# Nanobody variants against an archaeal ParB/Sulfiredoxin domain-containing protein

Target, a ParB/Sulfiredoxin domain-containing protein from Archaea: MPLDKGMEIVLIEMEKLLPHEEIKQKNLTKLIDLVKKRGGLYDPILVDRETKTLLDGHHRYNTALHLGLKFIPGIEVDYLEDESIQVESWPGKEKMKITKQSVLSMAKSGNLFPPKTSKHSISTEYPKQFFSLEELS

Starting nanobody, numbered sequentially along the chain: EVQLVESGGGLVQPGRSLTLSCAASGFTFTYYYMGWYRQAPGKQRELVAAIVATWTRYADSVKGRFTISRDNAKNSIYLQMNSLRPEDTALYYCARRSNFFQSSEDDYWGQGTQVTVSS

Backbone model:
């Protein structure tokens, strides 16, 4: 089955991205070490095309910050209109009213939800491609 | 044990400059975001500047006057404060941060160094 139909990995400028959620330090530390040992990034982040809101891949984004990278591989989507992407609150956060609009609003505000607040479910497989740290610098 | 030791505070006249230093120990320095905060009497602690690798962020009130820098070989961050104003008078804290954008309950703080800007 062709995995690249309608999907393209692009190199996104780090300074244009707007995160919306905090990370866990232990997971970040592990990923920094893995990426340094491997010499690059493999799984693309997921980004809203219009707003550059980071939808998925916060630990990869924070790893890229720590490594001083200028670019990060990502897939841009039309988030509000893309029915293959759903968002809800994580278990234990049900009283937070997480919607696609609230994710975008949080990102625009420059603030972050606590870790494990928004949970994205994605029904489409996305391509993966290795990009070296040199390519992303 | 995590330690953050600030130095370089003092009494200075308005318009003068001062450099703060923070020496860090007890953790792997390059895995963490670092920052400077300040707290004036009766006020909330506020972000002054944050740094990770080559990325920096500044409070609007200090942009163009203050510069944060980081030396991973010395496990240290610095704050160059130029064109000091009486409003910059505060206790300045070095912080080890868990993210680049906002304070977290997991952040670690030094004891602070006093900066007083007065005629």
């Amino acid at each position: 089955m062709p995995l690249d139909k309608g999907m393209e990995i692009v190199l996104i400028e780090m300074e244009k991205l707007l995160p919306h959620e905090e990370i866990k330090q232990k997971n970040l530390t592990k990923l920094i070490d893995l990426v340094k040992k491997r010499g690059g990034l493999y799984d693309p982040i997921l980004v809203d095309r219009e707003t550059k809101t980071l939808l998925d891949g916060h630990h990869r984004y924070n790893t890229a910050l720590h490594l001083g990278l200028k670019f990060i591989p990502g897939i841009e989507v039309d988030y509000l209109e893309d029915e293959s992407i759903q968002v809800e609150s994580w278990p234990g956060k049900e009283k937070m009213k997480i919607t696609k609009q609230s994710v975008l609003s949080m990102a625009k505000s420059g603030n972050l939800f606590p870790p494990k607040t928004s949970k994205h479910s994605i029904s489409t497989e996305y391509p993966k491609q290795f990009f070296s740290l040199e390519e992303l610098s | 044990e995590v330690q953050l030791v600030e130095s370089g505070g003092g009494l200075v006249q308005p318009g003068r400059s001062l450099t703060l230093s923070c020496a860090a120990s007890g953790f792997t320095f390059t895995y963490y975001y670092m920052g400077w905060y300040r707290q004036a009497p009766g006020k909330q602690r506020e972000l002054v500047a944050a740094i990770v690798a080559t990325w920096t962020r500044y409070a609007d009130s200090v942009k163009g006057r203050f510069t944060i820098s980081r030396d991973n070989a010395k496990n240290s961050i610095y704050l160059q404060m130029n064109s000091l104003r009486p409003e910059d008078t505060a206790l300045y804290y070095c912080a080890r941060r868990s993210n680049f954008f906002q304070s977290s309950e997991d952040d670690y703080w030094g004891q602070g160094t006093q900066v007083t800007v007065s005629s």

All structures and binding effects described here were computed, not measured.

## 1. Q102I and S103N

The CDR3 mutations Q102I and S103N gave a variant superior to the starting design by the score. Gln102 had hydrogen-bonded to the target's Glu22 and Leu112 backbone while resting against Leu112. Ile102 gave up those bonds and packed against target Glu22, Asn111 and Leu112. Ser103 had only grazed Glu22, and Asn103 made no lasting contact. Broader nonpolar packing may have outweighed the lost bonds, although neither mutation was tested alone. This variant became the parent.

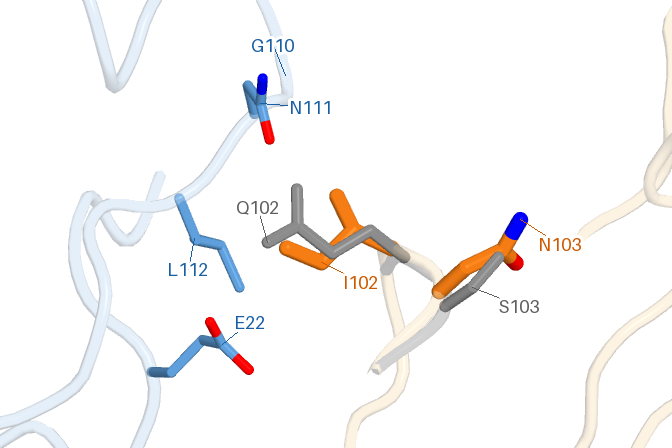
Q102I and S103N, with old side chains in gray, new ones in orange, and target Glu22, Gly110, Asn111 and Leu112 in blue. These views use one predicted model apiece and draw its polar contacts as dashes; some don't hold up in repeat predictions, and the text doesn't count them.

## 2. Y31D and V52F

Combining Y31D in CDR1 with V52F in CDR2 was far inferior by the score. In the parent, Tyr31 lay against target Thr29, Ile32 and Asp33, hydrogen-bonded to Asp33 and made a backbone hydrogen bond with Gln25. Val52 sat against target Leu65 and His66. The variant could not be placed reliably on the target. Charge repulsion near Asp33 and crowding by the larger phenylalanine were both plausible causes.

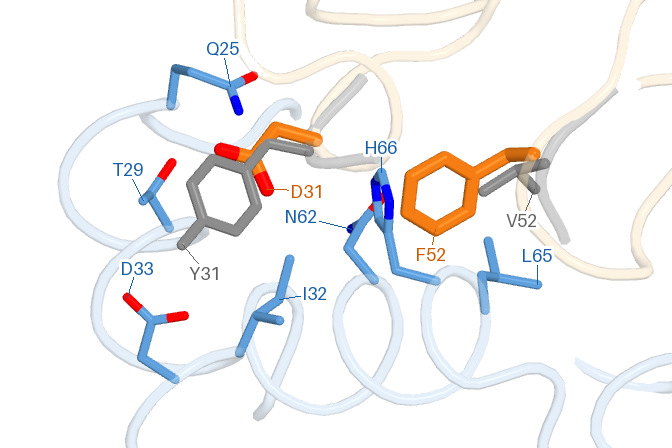
Y31D and V52F laid onto the parent's pose, with target Gln25, Thr29, Ile32, Asp33, Leu65 and His66.

## 3. W55Y

By the score, W55Y in CDR2 was superior to the parent. Trp55 had packed against target Met14, Glu15 and Leu65. Tyr55 kept Glu15 and Leu65, exchanged Met14 for Gly68, and added a hydrogen bond to the target's Leu69 backbone. Tyrosine probably suited this junction of helix and loop because its ring preserved packing while its hydroxyl could reach the main chain. The mutation was carried forward in the new parent.

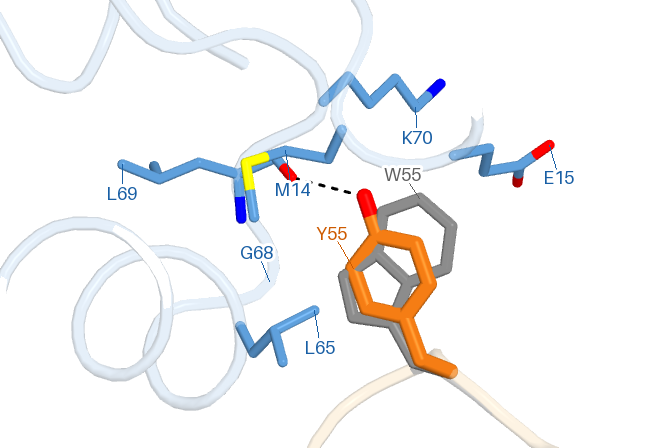
W55Y beside target Met14, Glu15, Leu65, Gly68, Leu69 and Lys70.

## 4. Y31N and A53Y

The variant carrying Y31N and A53Y proved far inferior by the score, and had no dependable binding pose. Asparagine lacked the ring that Tyr31 had laid against the target helix. Ala53 in CDR2 had only skimmed target Leu65, His66 and Gly68, but there may have been too little room there for tyrosine. The two effects could not be separated.

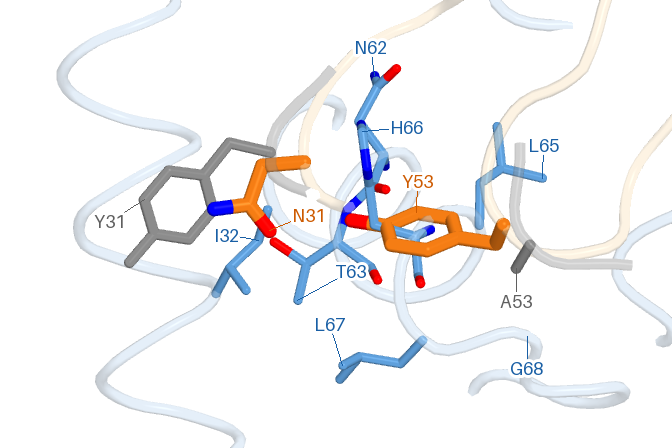
Y31N and A53Y overlaid on the parent's pose, near target Ile32, Asn62, Leu65, His66 and Gly68.

## 5. Y31K

Y31K alone was much inferior to the parent by the score. Lysine could in principle have paired with target Asp33, yet no trustworthy complex emerged. A complementary charge apparently could not replace the ring's packing against target Thr29 and Ile32.

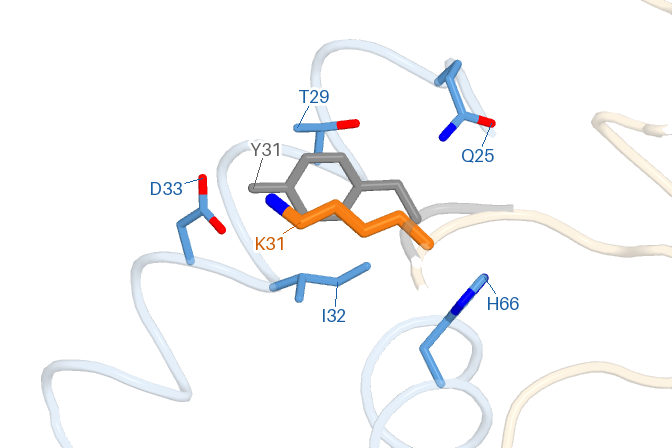
Y31K placed on the parent's pose, with target Gln25, Thr29, Ile32, Asp33 and His66.

## 6. N99H and I102T

With N99H and I102T in CDR3, the design was far inferior by the score. Asn99 only brushed target Glu22 and Leu112 in the parent, whereas His99 packed against Glu22 and Ile23. Thr102 retained target Asn111 and Leu112 but lost Glu22, and the binder's Phe100 came away from target Leu65. A smaller, more polar residue at 102 or a shift of the loop may have cost more than histidine added.

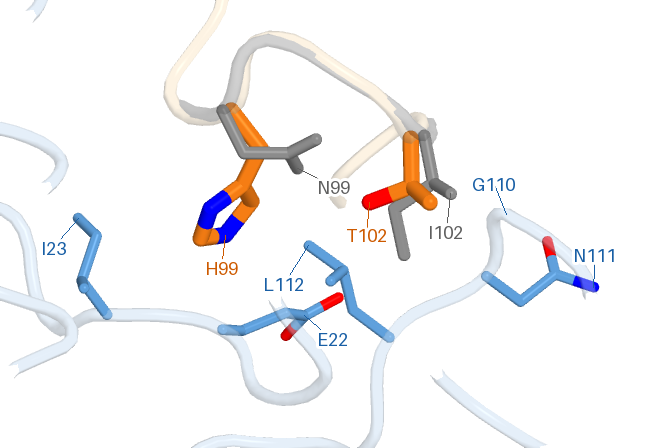
N99H and I102T with target Glu22, Ile23, Gly110, Asn111 and Leu112.

## 7. Y33T

The CDR1 mutation Y33T was inferior by the score, by a wide margin. Tyr33 had hydrogen-bonded to target Asn62 and packed against Leu65 and His66, while the short Thr33 hardly reached His66. The binder's Phe100 also lost target Leu65, and Phe101 lost target Pro19 and Tyr61. New contacts formed from binder Ala53, Tyr55 and Ser98 to target His66, Met14 and Gln25, respectively, but evidently did not compensate. Tyr33 may therefore have helped seat the CDR3 rings.

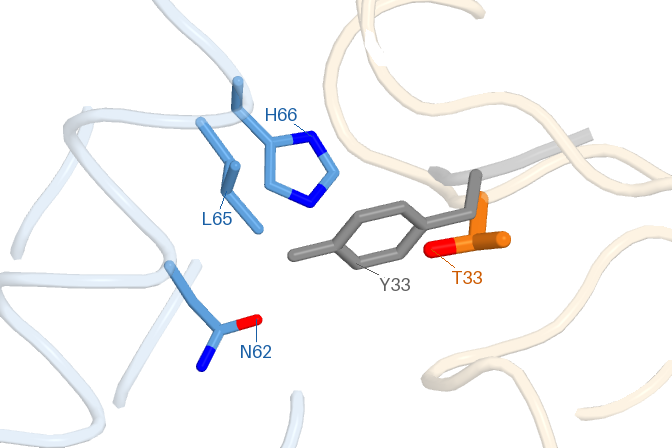
Y33T facing target Asn62, Leu65 and His66.

## 8. Y33L and N99L

Y33L together with N99L was far inferior by the score. The variant's placement was too uncertain to assign contacts. Leucine at 33 remained hydrophobic but could not reproduce the hydrogen bond to target Asn62. Asn99 had little contact to lose, which made position 33 the likelier cause, though this pair did not isolate it.

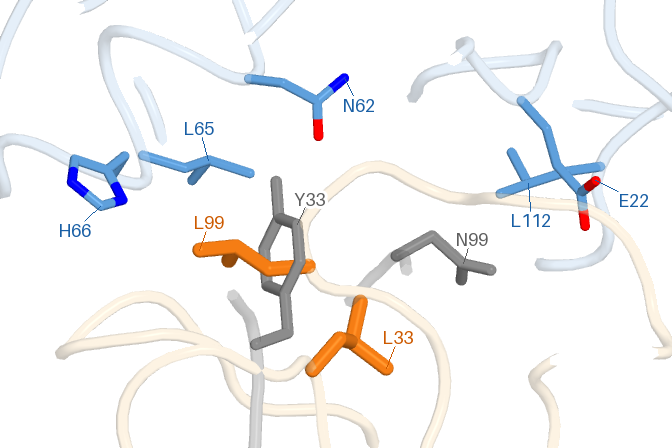
Y33L and N99L with target Glu22, Asn62, Leu65, His66 and Leu112.

## 9. Y31D

On its own, Y31D was far inferior by the score, and no reliable pose was found. This mutation was thus enough for a large loss without the V52F that accompanied it in variant 2. Aspartate probably left target Thr29 and Ile32 uncovered while bringing a negative charge close to Asp33.

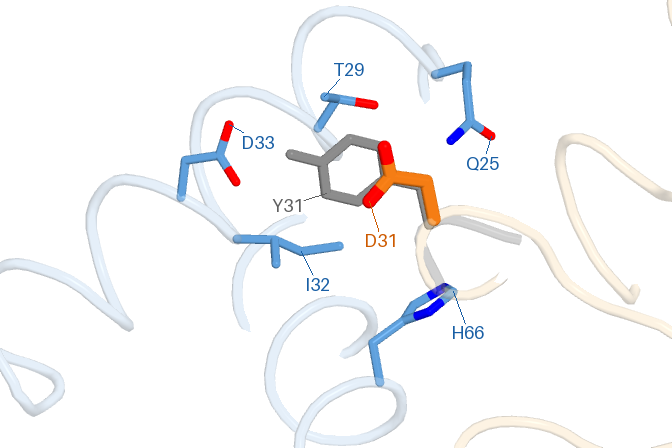
Y31D superimposed on the parent's pose, with target Gln25, Thr29, Ile32, Asp33 and His66.

## 10. Y32N

Y32N in CDR1 left the design greatly inferior by the score. Tyr32 had packed only against target Gln25, yet its replacement gave no credible pose. That modest contact did not readily explain so large a loss; the ring may also have supported the shape of the binder's loops.

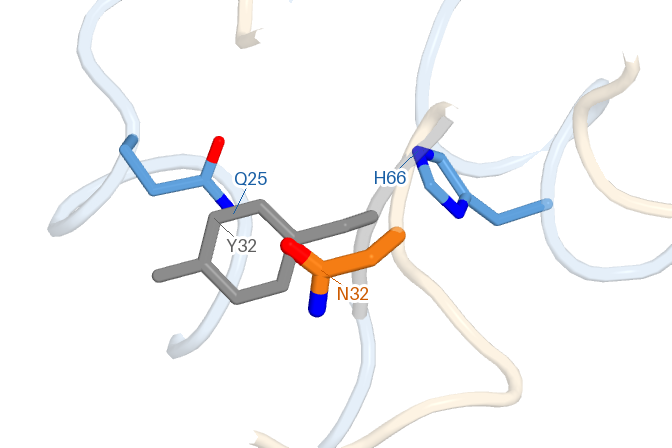
Y32N laid onto the parent's pose, beside target Gln25 and His66.

## 11. Y55K

By the score, Y55K was far inferior to the parent. Although target Glu15 offered a possible salt bridge, the variant had no well-defined position on the target. Flexible lysine was presumably a poor substitute for a flat ring that covered target Leu65 and Gly68 and held a hydroxyl near the Leu69 backbone.

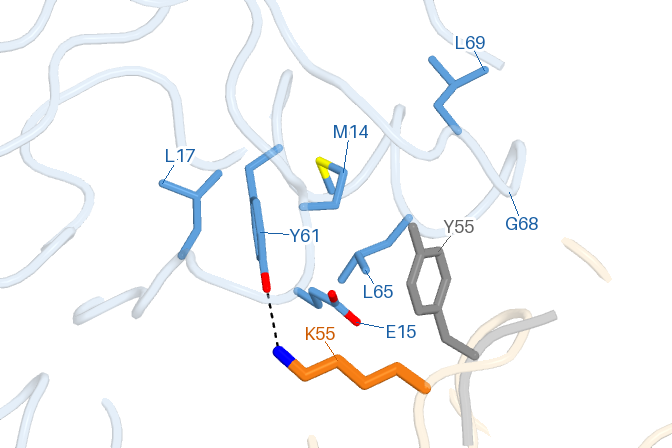
Y55K among target Met14, Glu15, Leu65, Gly68 and Leu69.

## 12. Y55R and I102V

The pair Y55R and I102V was much inferior by the score. Arg55 kept the packing against target Leu65 and the hydrogen bond to the Leu69 backbone, but lost Glu15 and Gly68. Val102 held target Asn111 and Leu112 without reaching Glu22, and the binder's Phe100 lost Leu65. Keeping the hydrogen bond was apparently insufficient when packing thinned, although neither mutation could be blamed individually.

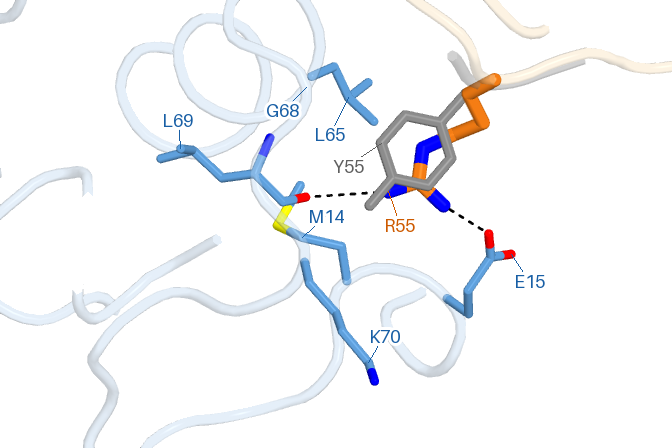
Y55R with target Met14, Glu15, Leu65, Gly68, Leu69 and Lys70.

## 13. T30Y

T30Y in CDR1 was about level with the parent by the score. Thr30 had made a backbone hydrogen bond with target His66, whereas Tyr30 leaned against target Lys36. One contact may simply have offset the other. The mutation was not carried forward.

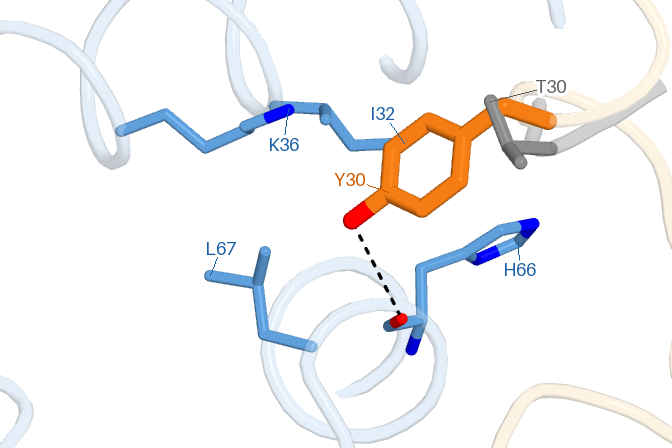
T30Y near target Ile32, Lys36, His66 and Leu67.

## 14. Y33N

The Y33N variant came out far inferior by the score, with no convincing pose. Asparagine could form hydrogen bonds, but was probably too short to reach target Asn62 as Tyr33 had. It also offered little surface to target Leu65 and His66.

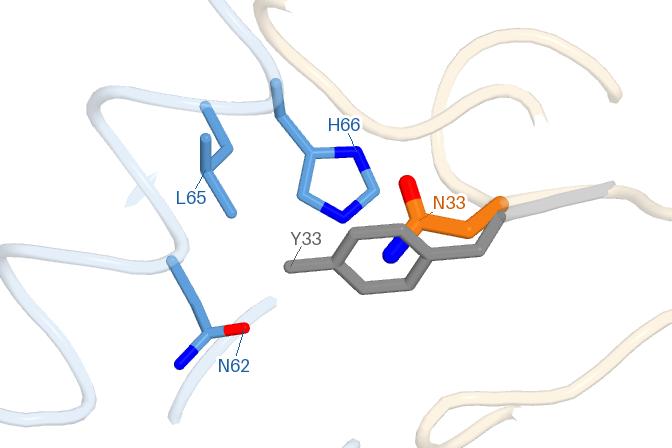
Y33N overlaid on the parent's pose, with target Asn62, Leu65 and His66.

## 15. Y31L and S98V

Introducing Y31L and S98V made the design far inferior by the score, and its binding mode was uncertain. Leucine could offer nonpolar packing, but not tyrosine's hydrogen bond to target Asp33. Ser98 in CDR3 had made only glancing contact with target Ile23 and Gln25, though a branched valine might have disturbed the loop. Either mutation could have been responsible.

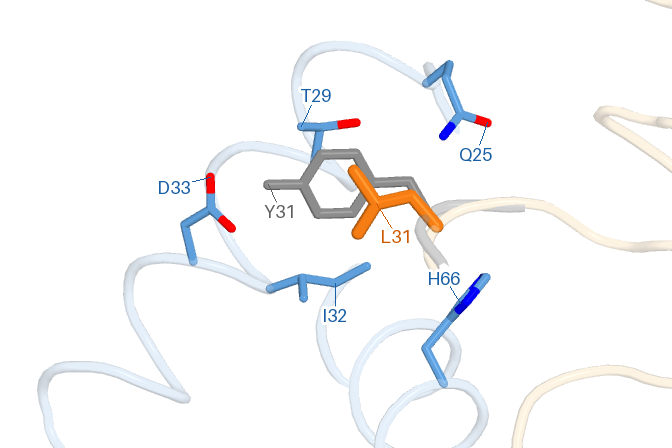
Y31L placed on the parent's pose, with target Gln25, Thr29, Ile32, Asp33 and His66.

## 16. Y55I

Y55I was greatly inferior to the parent by the score. The complex could not be modelled with confidence. Isoleucine had neither the flat face that Tyr55 presented to target Glu15, Leu65 and Gly68 nor a polar group for the Leu69 backbone, suggesting that hydrophobicity alone was not enough here.

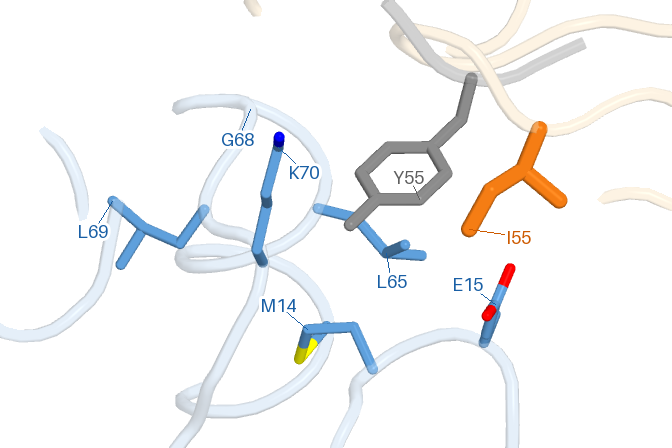
Y55I beside target Met14, Glu15, Leu65, Gly68, Leu69 and Lys70.

## 17. Y31D and Y32P

The adjacent mutations Y31D and Y32P were far inferior by the score, and yielded no dependable pose. Y31D had already done as much alone, so proline's share was unknown. It removed the ring that had met target Gln25 and may also have distorted the CDR1 backbone.

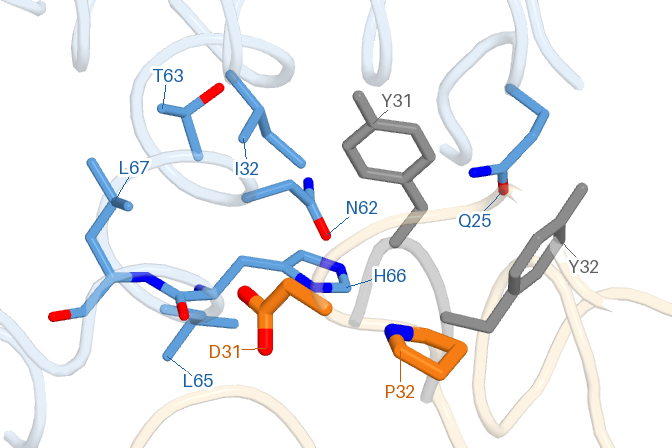
Y31D and Y32P laid onto the parent's pose, with target Gln25, Ile32, Asn62, Leu65 and His66.

## 18. Y33M

With Y33M, the design was far inferior by the score. Met33 only grazed target His66, losing the Asn62 hydrogen bond and the Leu65 packing. As with Y33T, the binder's Phe100 lost target Leu65, and Phe101 lost Pro19 and Tyr61. Binder Ala53 and Tyr55 gained packing against target His66 and Met14, respectively, and binder Arg57 hydrogen-bonded to the target's Gly110 backbone. The repeated losses supported the inference that Tyr33 helped position CDR3.

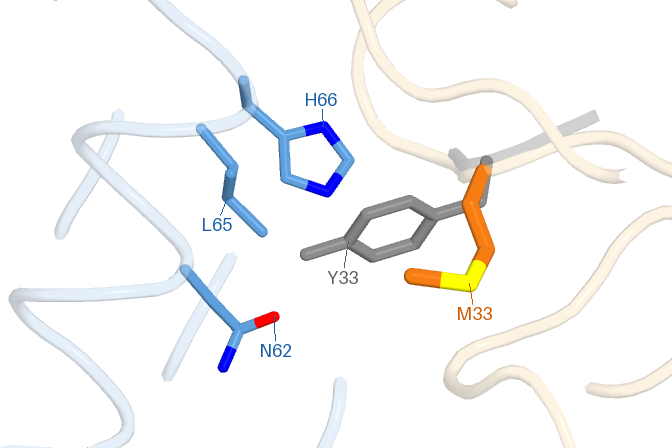
Y33M facing target Asn62, Leu65 and His66.

## Final design

The best design was variant 3, carrying W55Y, Q102I and S103N. It was far superior to the starting nanobody by the score, and its interface was predicted with confidence.

Final sequence: EVQLVESGGGLVQPGRSLTLSCAASGFTFTYYYMGWYRQAPGKQRELVAAIVATYTRYADSVKGRFTISRDNAKNSIYLQMNSLRPEDTALYYCARRSNFFINSEDDYWGQGTQVTVSS

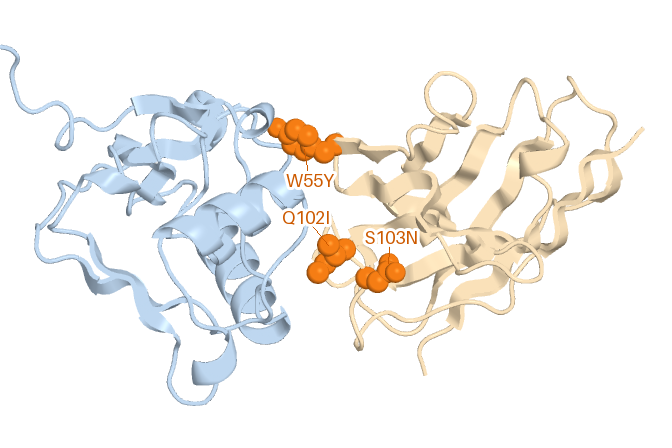
The whole final complex, with the target in pale blue, the binder in pale orange and the side chains changed from the start as orange spheres.

## What the target wants from a binder

The predictions favored aromatic side chains against the target's helices. In CDR1, Tyr31 covered target Thr29, Ile32 and Asp33 and hydrogen-bonded to Asp33, while Tyr32 met Gln25. Tyr33 hydrogen-bonded to target Asn62 and shared the Leu65 and His66 surface with the binder's Val52. At binder position 55, tryptophan was workable, but tyrosine was preferred, probably because it combined ring packing with a hydrogen bond to the target's Leu69 backbone.

In CDR3, the favored design used hydrophobic packing: Phe100 on target Leu65, Phe101 on Pro19, Tyr61 and Leu112, and Ile102 on Glu22, Asn111 and Leu112. The evidence here was less direct, since the phenylalanines were never mutated and position 102 changed only alongside other mutations. Binder position 30 in CDR1 accepted either threonine or tyrosine.

The predictions argued against replacing the binder's tyrosines at 31, 32, 33 and 55 with nonaromatic residues, even where a positive charge seemed to match a nearby acidic target residue. They also disfavored variants that drew Phe100 or Phe101 away from the target, whatever contacts were gained elsewhere.